Student: A methionine sits amid the helices of this site, with small alanines nearby and charged residues farther out. The target is a pectinesterase inhibitor domain-containing protein from Panicoideae grasses.

Its sequence is: MHRGRCLPVAAVASVCKNTEFPDLCRGSLQKHAGKYDTVDSLTVLEMQVDAFKKQVRATNPAVTPEQRRALNLCKSFYLDAKTTSMPHAISFRDGITIYAAMTMAAQDMQNCDEEFRKAAAKSPVCDLNRSLIEMSENCRAVSNMIPTR

The starting 93-residue minibinder is: MSLKEKIKKFKKKNLKKNKKDITKEDVEEVREFLGDLLRKREDWTLEEYEIFLEFLEVVIEAFKDNKDAQKFIDLKEIISRKYKRYKKLEESK

Modelled complex:
């Protein structure tokens, strides 16, 4: 039976409006259209975390030898950010722990950019890191909407 | 106010002289305080990470028989991983 329900765009827009980068929030959620009957702050957070992990997973820039040393350090930051999933925190809907994880992921992206600056090398991941930092900020904003109980 | 001063003030105000019963409200109050520290943090120094982790160890010990202690342990794991990486980077200078 078809219910005739449209995608709950209004609910996504309402949650994303309270983030620092609302267009990024809405765009990162497009792959989840129709997956949820209802959309609240927790489902938006889950979708944003998944989008963050997918973007990290897709990273594979071509680099020069000078850039390769800095990028190898960044790859360890990306691996940490990707594997910093907290199954307990997500399962328990623990916004505080998710907030901490995303804060550290953002700092990892800043540290990655700093490695290129220290090497006096042009970063091939500058735009990616900015996007990941903005995604992490959006995750932190939404995590504050989750009750601590 | 510094991280150390915020923690000292919280412990003095909310530390019981002889803790016998741990309530859900006690756990929630500590969780909210930790959340506030994390949301209001500026870039922490290595010393500030150590102070925060030390406080988490005190909290974990205080709540060790409580089923919600796992949430404090999970938070400590995340913060400790970041601290160890920053310490390693600092030592490579």

How should I read the outcomes?

Tutor: Every structure and binding outcome here comes from computation, and none is measured. Each round makes substitutions in the parent, the best binder so far, and is compared with it.

Student: Take Glu25→Arg with Arg31→Lys. Which binds more tightly, variant or parent?

Tutor: The parent, by prediction, so it stays. Binder Arg31 forms a salt bridge with target Asp94 and lies against Ile96, while binder Glu25 has no lasting contact. Lysine keeps the charge but may not reproduce arginine's reach. The variant cannot be placed reliably, so that is only a guess.

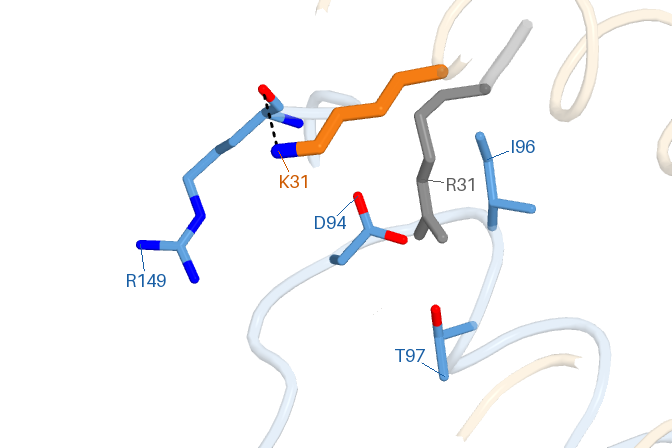
Arg31→Lys near target Asp94 and Ile96, with the old side chain gray, the new one orange and target residues blue. Here and below, any dashes link polar atoms that lie close in one sampled model; the text follows the consensus of the predictions, so the two can differ.

Student: Is Glu28→Val with Lys82→Arg bad news for binding?

Tutor: No, predicted binding rises, and this becomes the parent. Binder Val28 gives up the glutamate's contacts with target Thr148 and Arg149. Binder Arg82 keeps the lysine's contact with target Met104 and salt bridge to Asp108, and adds a hydrogen bond to the Met104 backbone. That may help, though the substitutions' effects cannot be separated.

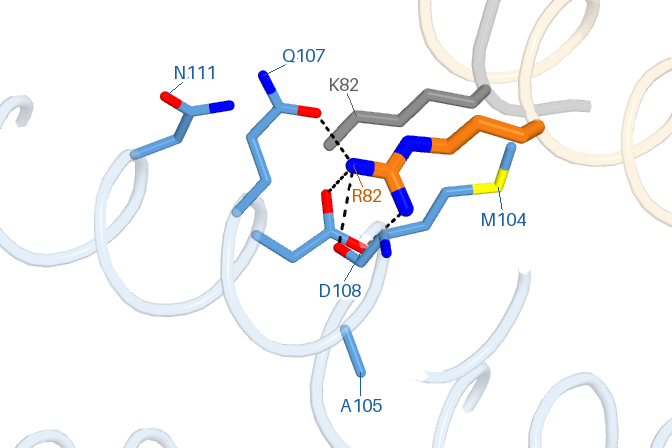
Lys82→Arg beside target Met104 and Asp108.

Student: Does a variant with Asp43→Gln, Ile78→Gln and Tyr86→Arg bind more tightly?

Tutor: No, it is predicted to bind far less tightly, and is dropped without a dependable pose. Binder Asp43 and Tyr86 only graze the target, but Ile78 nestles among target Ala89, Phe92, Thr97 and Ala101. A polar amide in that largely nonpolar patch is the likeliest problem.

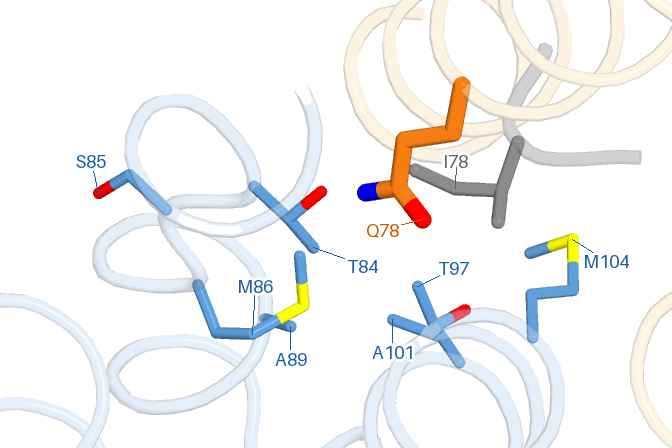
Ile78→Gln among target Ala89, Thr97 and Ala101.

Student: Do Glu32→Lys, Arg81→Lys and Arg85→Glu weaken or strengthen the grip?

Tutor: They greatly weaken the predicted grip, and no trustworthy complex emerges. In the parent, which stays, binder Glu32 skims target Thr148, binder Arg81 touches target Thr84, and binder Arg85 pairs with target Asp80 and Asp108. Glutamate at 85 would plausibly repel both.

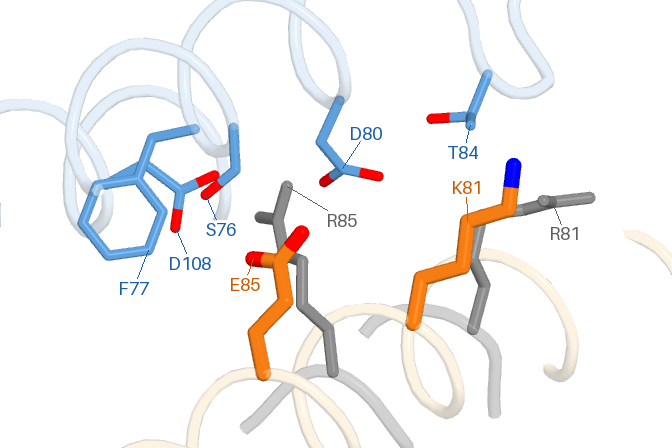
Arg85→Glu and Arg81→Lys near target Asp80, Thr84 and Asp108.

Student: With Gly35→Trp and Leu89→Met, does the variant or the parent hold tighter?

Tutor: The parent, by a wide predicted margin, and the variant's placement is uncertain. Binder Gly35 lies just off target Ile96, where tryptophan may not fit. Methionine could also disturb binder Leu89's fit against target Leu73 and Phe77.

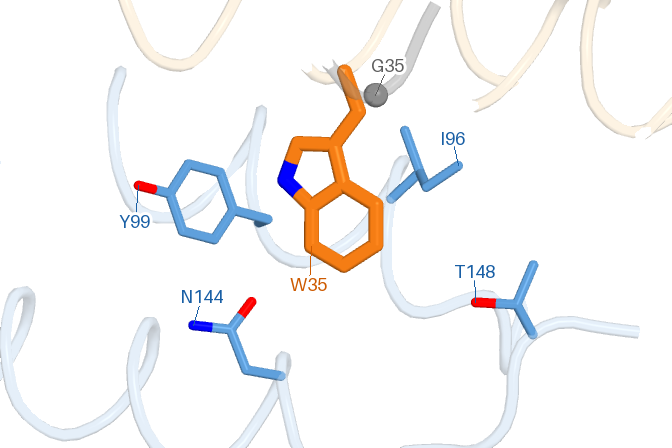
Gly35→Trp near target Ile96 and Tyr99.

Student: Is the combination of Leu38→Phe, Asp43→Arg and Arg85→Phe bad news?

Tutor: No, computed binding improves, and all three carry forward. Binder Leu38 meets target Ala100, whereas Phe38 also covers Tyr99, Thr103 and Met104. Binder Arg43 reaches target Asn111. Binder Phe85 surrenders the arginine's salt bridges but rests against target Ser76 and Phe77. Broader nonpolar contact may repay the lost charge pairs, though no single substitution can take the credit.

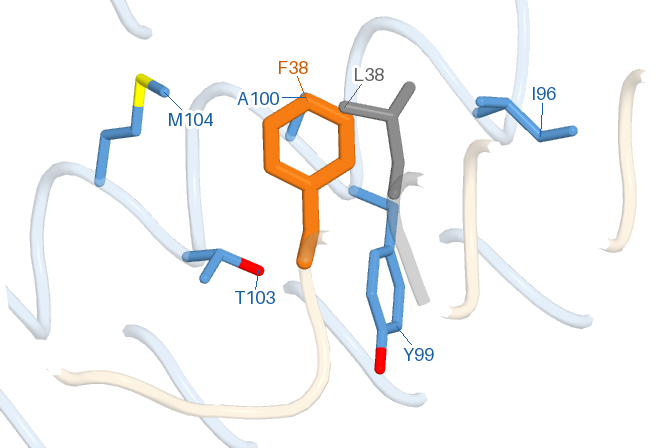
Leu38→Phe beside target Tyr99, Ala100, Thr103 and Met104.

Student: Does adding Arg39→Ala and Arg82→Phe tighten binding?

Tutor: Yes, in the prediction, making this the new parent. Binder residue 39 keeps its backbone hydrogen bond to target Arg140, which needs no long side chain. Binder Phe82 loses the salt bridges to target Asp80 and Asp108 but lies against Met104 and Gln107; methionine's flexible, sulfur-bearing chain often suits an aromatic ring. Elsewhere, binder Arg41 gains a salt bridge to target Glu20, and binder Tyr49 a hydrogen bond to target Gln107.

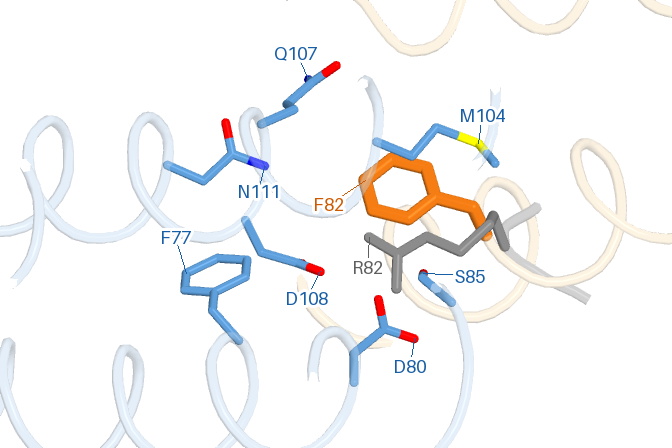
Arg82→Phe near target Met104, Gln107 and Asp108.

Student: What do Ala39→Arg, Lys71→Tyr and Glu90→Lys do to the grip?

Tutor: They weaken it in the model, so the parent stands. Binder Arg39 contacts target Tyr99 and Asn144, but the backbone bond to Arg140 goes. Binder Tyr71 still touches target Asp94, without the lysine's hydrogen bond to the Arg149 backbone. Binder Lys90 has no lasting partner. The lost bonds may outweigh the gains.

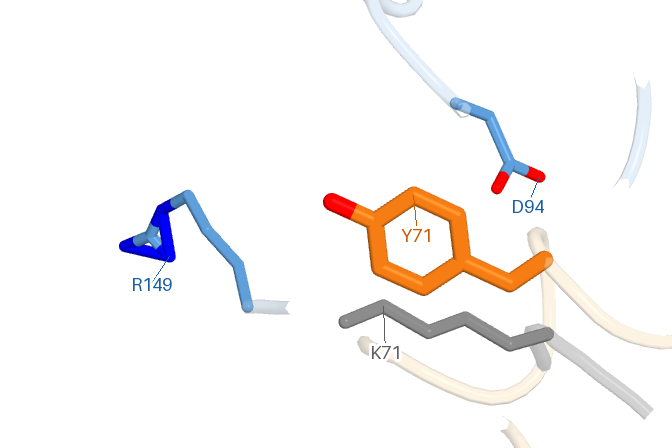
Lys71→Tyr beside target Asp94 and Arg149.

Student: Compare Tyr49→Phe plus Glu77→Gln with the parent. Which binds better?

Tutor: Neither; their predictions look equivalent, and the parent is kept. Binder Phe49 still lies against target Met104 and Gln107 but cannot hydrogen-bond to the glutamine. Binder Gln77 loses the glutamate's hydrogen bond to target His88. Both bonds seem dispensable, unless small gains elsewhere compensate.

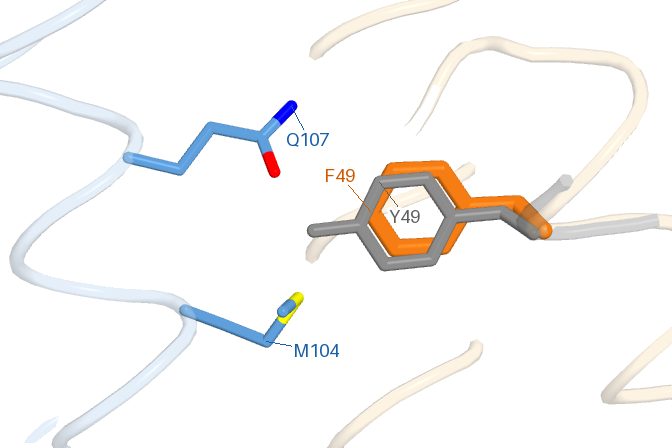
Tyr49→Phe beside target Met104 and Gln107.

Student: Does binding suffer with Glu42→Ile and Ile78→Val?

Tutor: No, the prediction is neutral, and the parent is unchanged. Binder Glu42 hardly engages the target, while Ile42 meets target Thr103. Binder Val78 lets go of target His88 and Ala89 but retains Phe92, Thr97 and Ala101. A smaller branched hydrophobe appears tolerable, at least in this pairing.

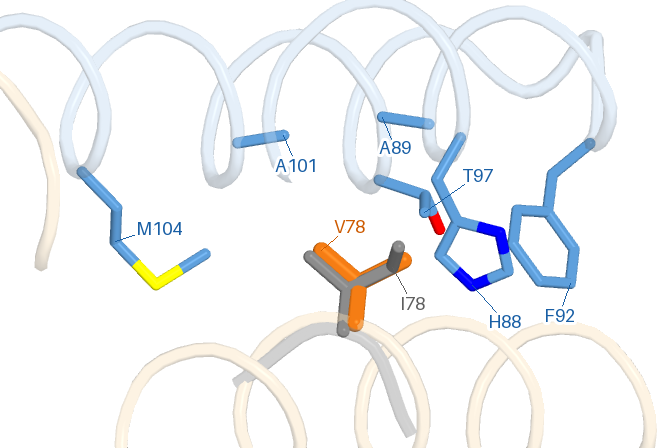
Ile78→Val among target Phe92, Thr97 and Ala101.

Student: Is binding tighter with Phe38→Tyr and Phe82→Ser?

Tutor: No, modelled binding is far weaker, and both are discarded. Binder Tyr38 keeps the phenylalanine's contacts, while Ser82 still touches target Met104 but loses Gln107. Removing that ring may uncover nonpolar surface, and partly burying the tyrosine hydroxyl could cost something too. The contacts alone hardly explain so large a drop.

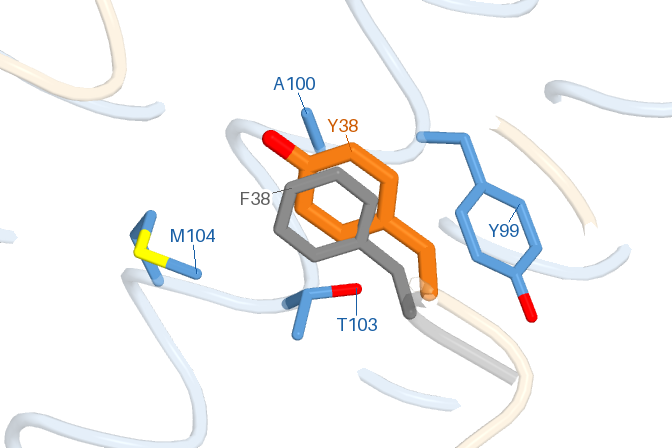
Phe38→Tyr beside target Tyr99, Ala100 and Thr103.

Student: Do Lys71→Trp and Ile78→Asn strengthen or loosen the hold?

Tutor: They are expected to loosen it, so the parent remains. Binder Trp71 meets target Ile96, abandoning the lysine's contacts with Asp94 and Arg149. Binder Asn78 keeps target Phe92 and Ala101 but loses His88, Ala89 and Thr97. As with glutamine, an amide seems a poor match for this patch.

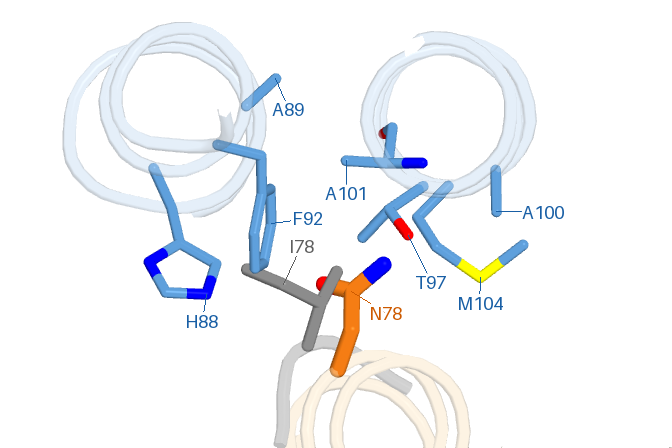
Ile78→Asn near target Phe92, Thr97 and Ala101.

Student: Between the parent and Trp44→Leu with Asp74→Ile, which binds more tightly?

Tutor: The parent is predicted to, by far, and the variant has no credible bound arrangement. Binder Trp44 hydrogen-bonds to target Gln107 through its backbone, so its ring may help shape that loop. Binder Asp74 sits against target Phe92, where isoleucine might crowd. Both explanations are tentative.

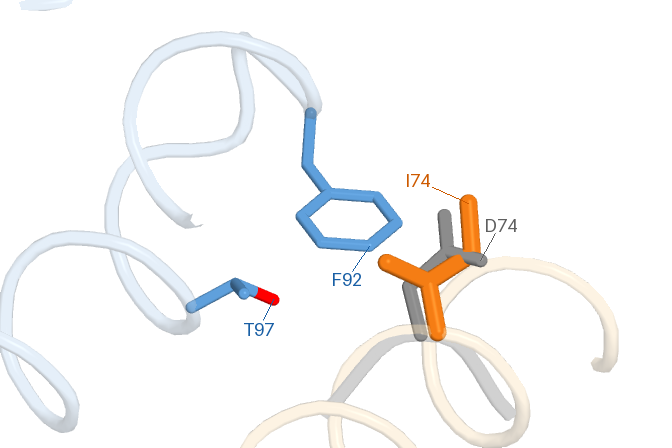
Asp74→Ile near target Phe92 and Thr97, with the variant laid onto the earlier design's pose.

Student: Are Leu75→Met and Phe85→Tyr bad news?

Tutor: Yes, predicted binding suffers badly, and neither is kept. Binder Met75 loses the leucine's faint contacts around target Ile96. Binder Tyr85 keeps target Phe77 but loses Ser76 and Asp80, and binder Arg41 parts from target Glu20 and Glu137. Such scattered losses suggest that the whole binder shifts.

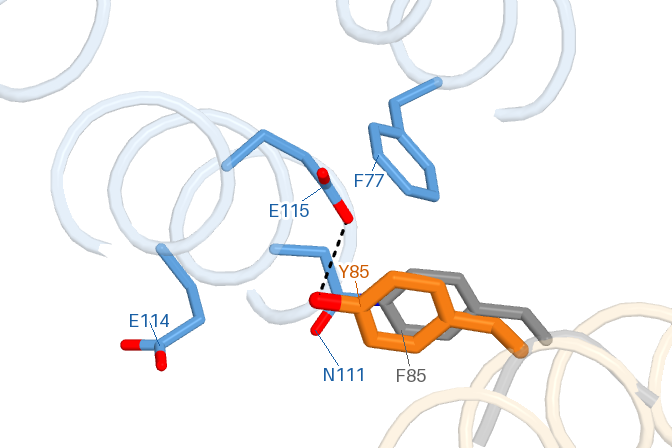
Phe85→Tyr near target Phe77, with the old binder laid onto the new pose.

Student: Does Ile79→Leu with Phe82→Ser bind more tightly than the parent?

Tutor: No, less tightly by computation, so it is set aside. Binder Leu79 only brushes target Met104, which the isoleucine presses against, and binder Ser82 again loses target Gln107. Both variants with Ser82 fare worse, which suggests the ring matters, although neither tests it alone.

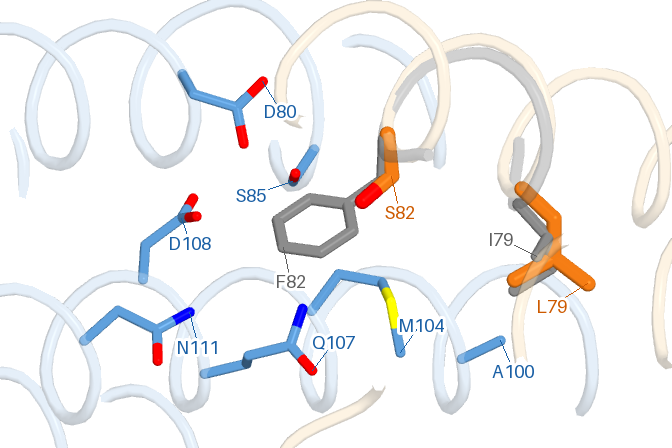
Phe82→Ser and Ile79→Leu around target Met104 and Gln107.

Student: Do Asp74→Ser and Glu90→Lys weaken or strengthen the grip?

Tutor: Neither; the predicted grip is essentially unchanged, and the parent stays. Binder Ser74 keeps contact with target Phe92 and adds a hydrogen bond to Thr97. Binder Lys90 removes the glutamate's like-charge encounter with target Glu115. Losing the salt bridge between binder Arg41 and target Glu20 may offset these gains.

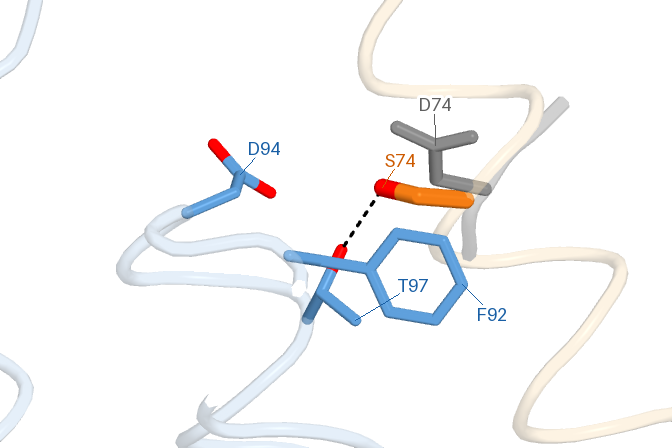
Asp74→Ser beside target Phe92 and Thr97.

Student: How does Phe38→Tyr with Tyr49→Ala compare with the parent?

Tutor: Its predicted binding is far weaker, so it is dropped. Binder Ala49 loses the ring's contacts with target Met104 and Gln107. Binder Tyr38 now meets target Ile96 and Ala100, leaving Tyr99, Thr103 and Arg140. Since phenylalanine at 49 is tolerated, the ring there probably matters more than the hydroxyl, but Tyr38 features in both this large loss and an earlier one.

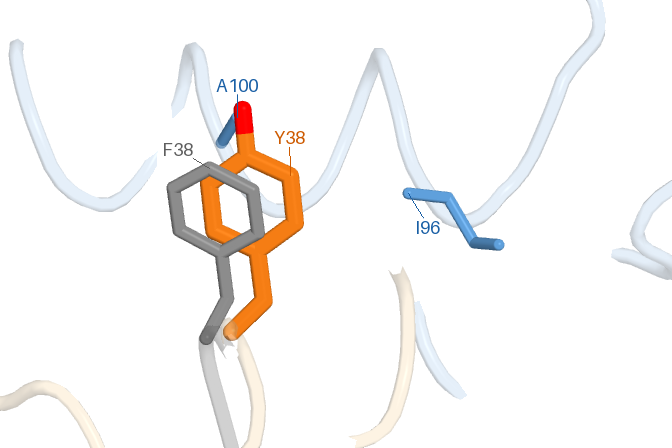
Phe38→Tyr near target Ile96 and Ala100, with the old binder laid onto the new pose.

Student: Is Ala39→Leu with Ile78→Phe bad for binding?

Tutor: Yes, modelled binding falls, and the parent is retained. Binder Leu39 merely skims target Tyr99 and Arg140, without the backbone hydrogen bond. Binder Phe78 reaches target Ser85 and Met104 but leaves Ala89 and Thr97, perhaps because the ring is too bulky to sit where isoleucine does.

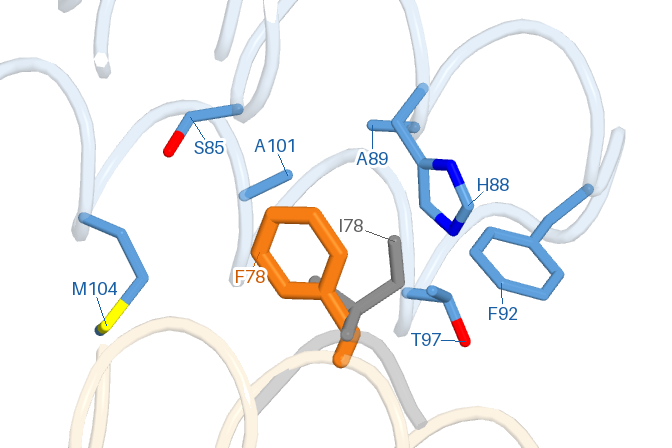
Ile78→Phe among target Ser85, His88, Phe92 and Met104.

Student: Which design is best overall?

Tutor: The parent from round seven, predicted to bind far better than the start, with a confidently modelled interface. It carries Glu28→Val, Leu38→Phe, Arg39→Ala, Asp43→Arg, Lys82→Phe and Arg85→Phe.

Its sequence is: MSLKEKIKKFKKKNLKKNKKDITKEDVVEVREFLGDLFAKRERWTLEEYEIFLEFLEVVIEAFKDNKDAQKFIDLKEIISRFYKFYKKLEESK

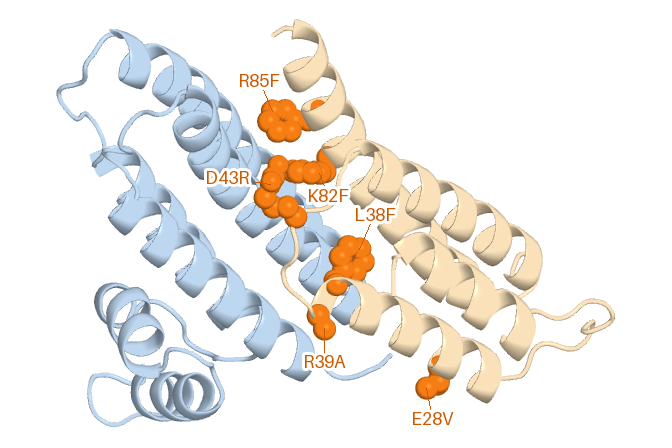
The final complex, with the target pale blue, the binder pale orange and side chains that differ from the start as orange spheres.

Student: So what does this target want from a binder?

Tutor: The predictions favor a nonpolar center with polar edges. They favor phenylalanine at binder 38 against target Tyr99, Ala100 and Thr103, and at binder 85 against target Phe77. Target Met104 is best surrounded by binder Phe82, Ile79 and an aromatic ring at 49. Binder 78 suits isoleucine or valine against target Phe92, Thr97 and Ala101.

At the edges, the favored design pairs binder Arg31 and Lys71 with target Asp94, binder Arg41 with target Glu20 and Glu137, and binder Arg43 with target Glu114. Binder Ala39 and Trp44 supply backbone hydrogen bonds to target Arg140 and Gln107, respectively.

In the binder, the predictions disfavor amides or phenylalanine at 78, tyrosine at 38 or 85, glutamate at 85, small residues at 49 or 82, aromatics at 71, and bulk at 35 or 39. Each of these is tested alongside other substitutions, so its individual effect remains an inference.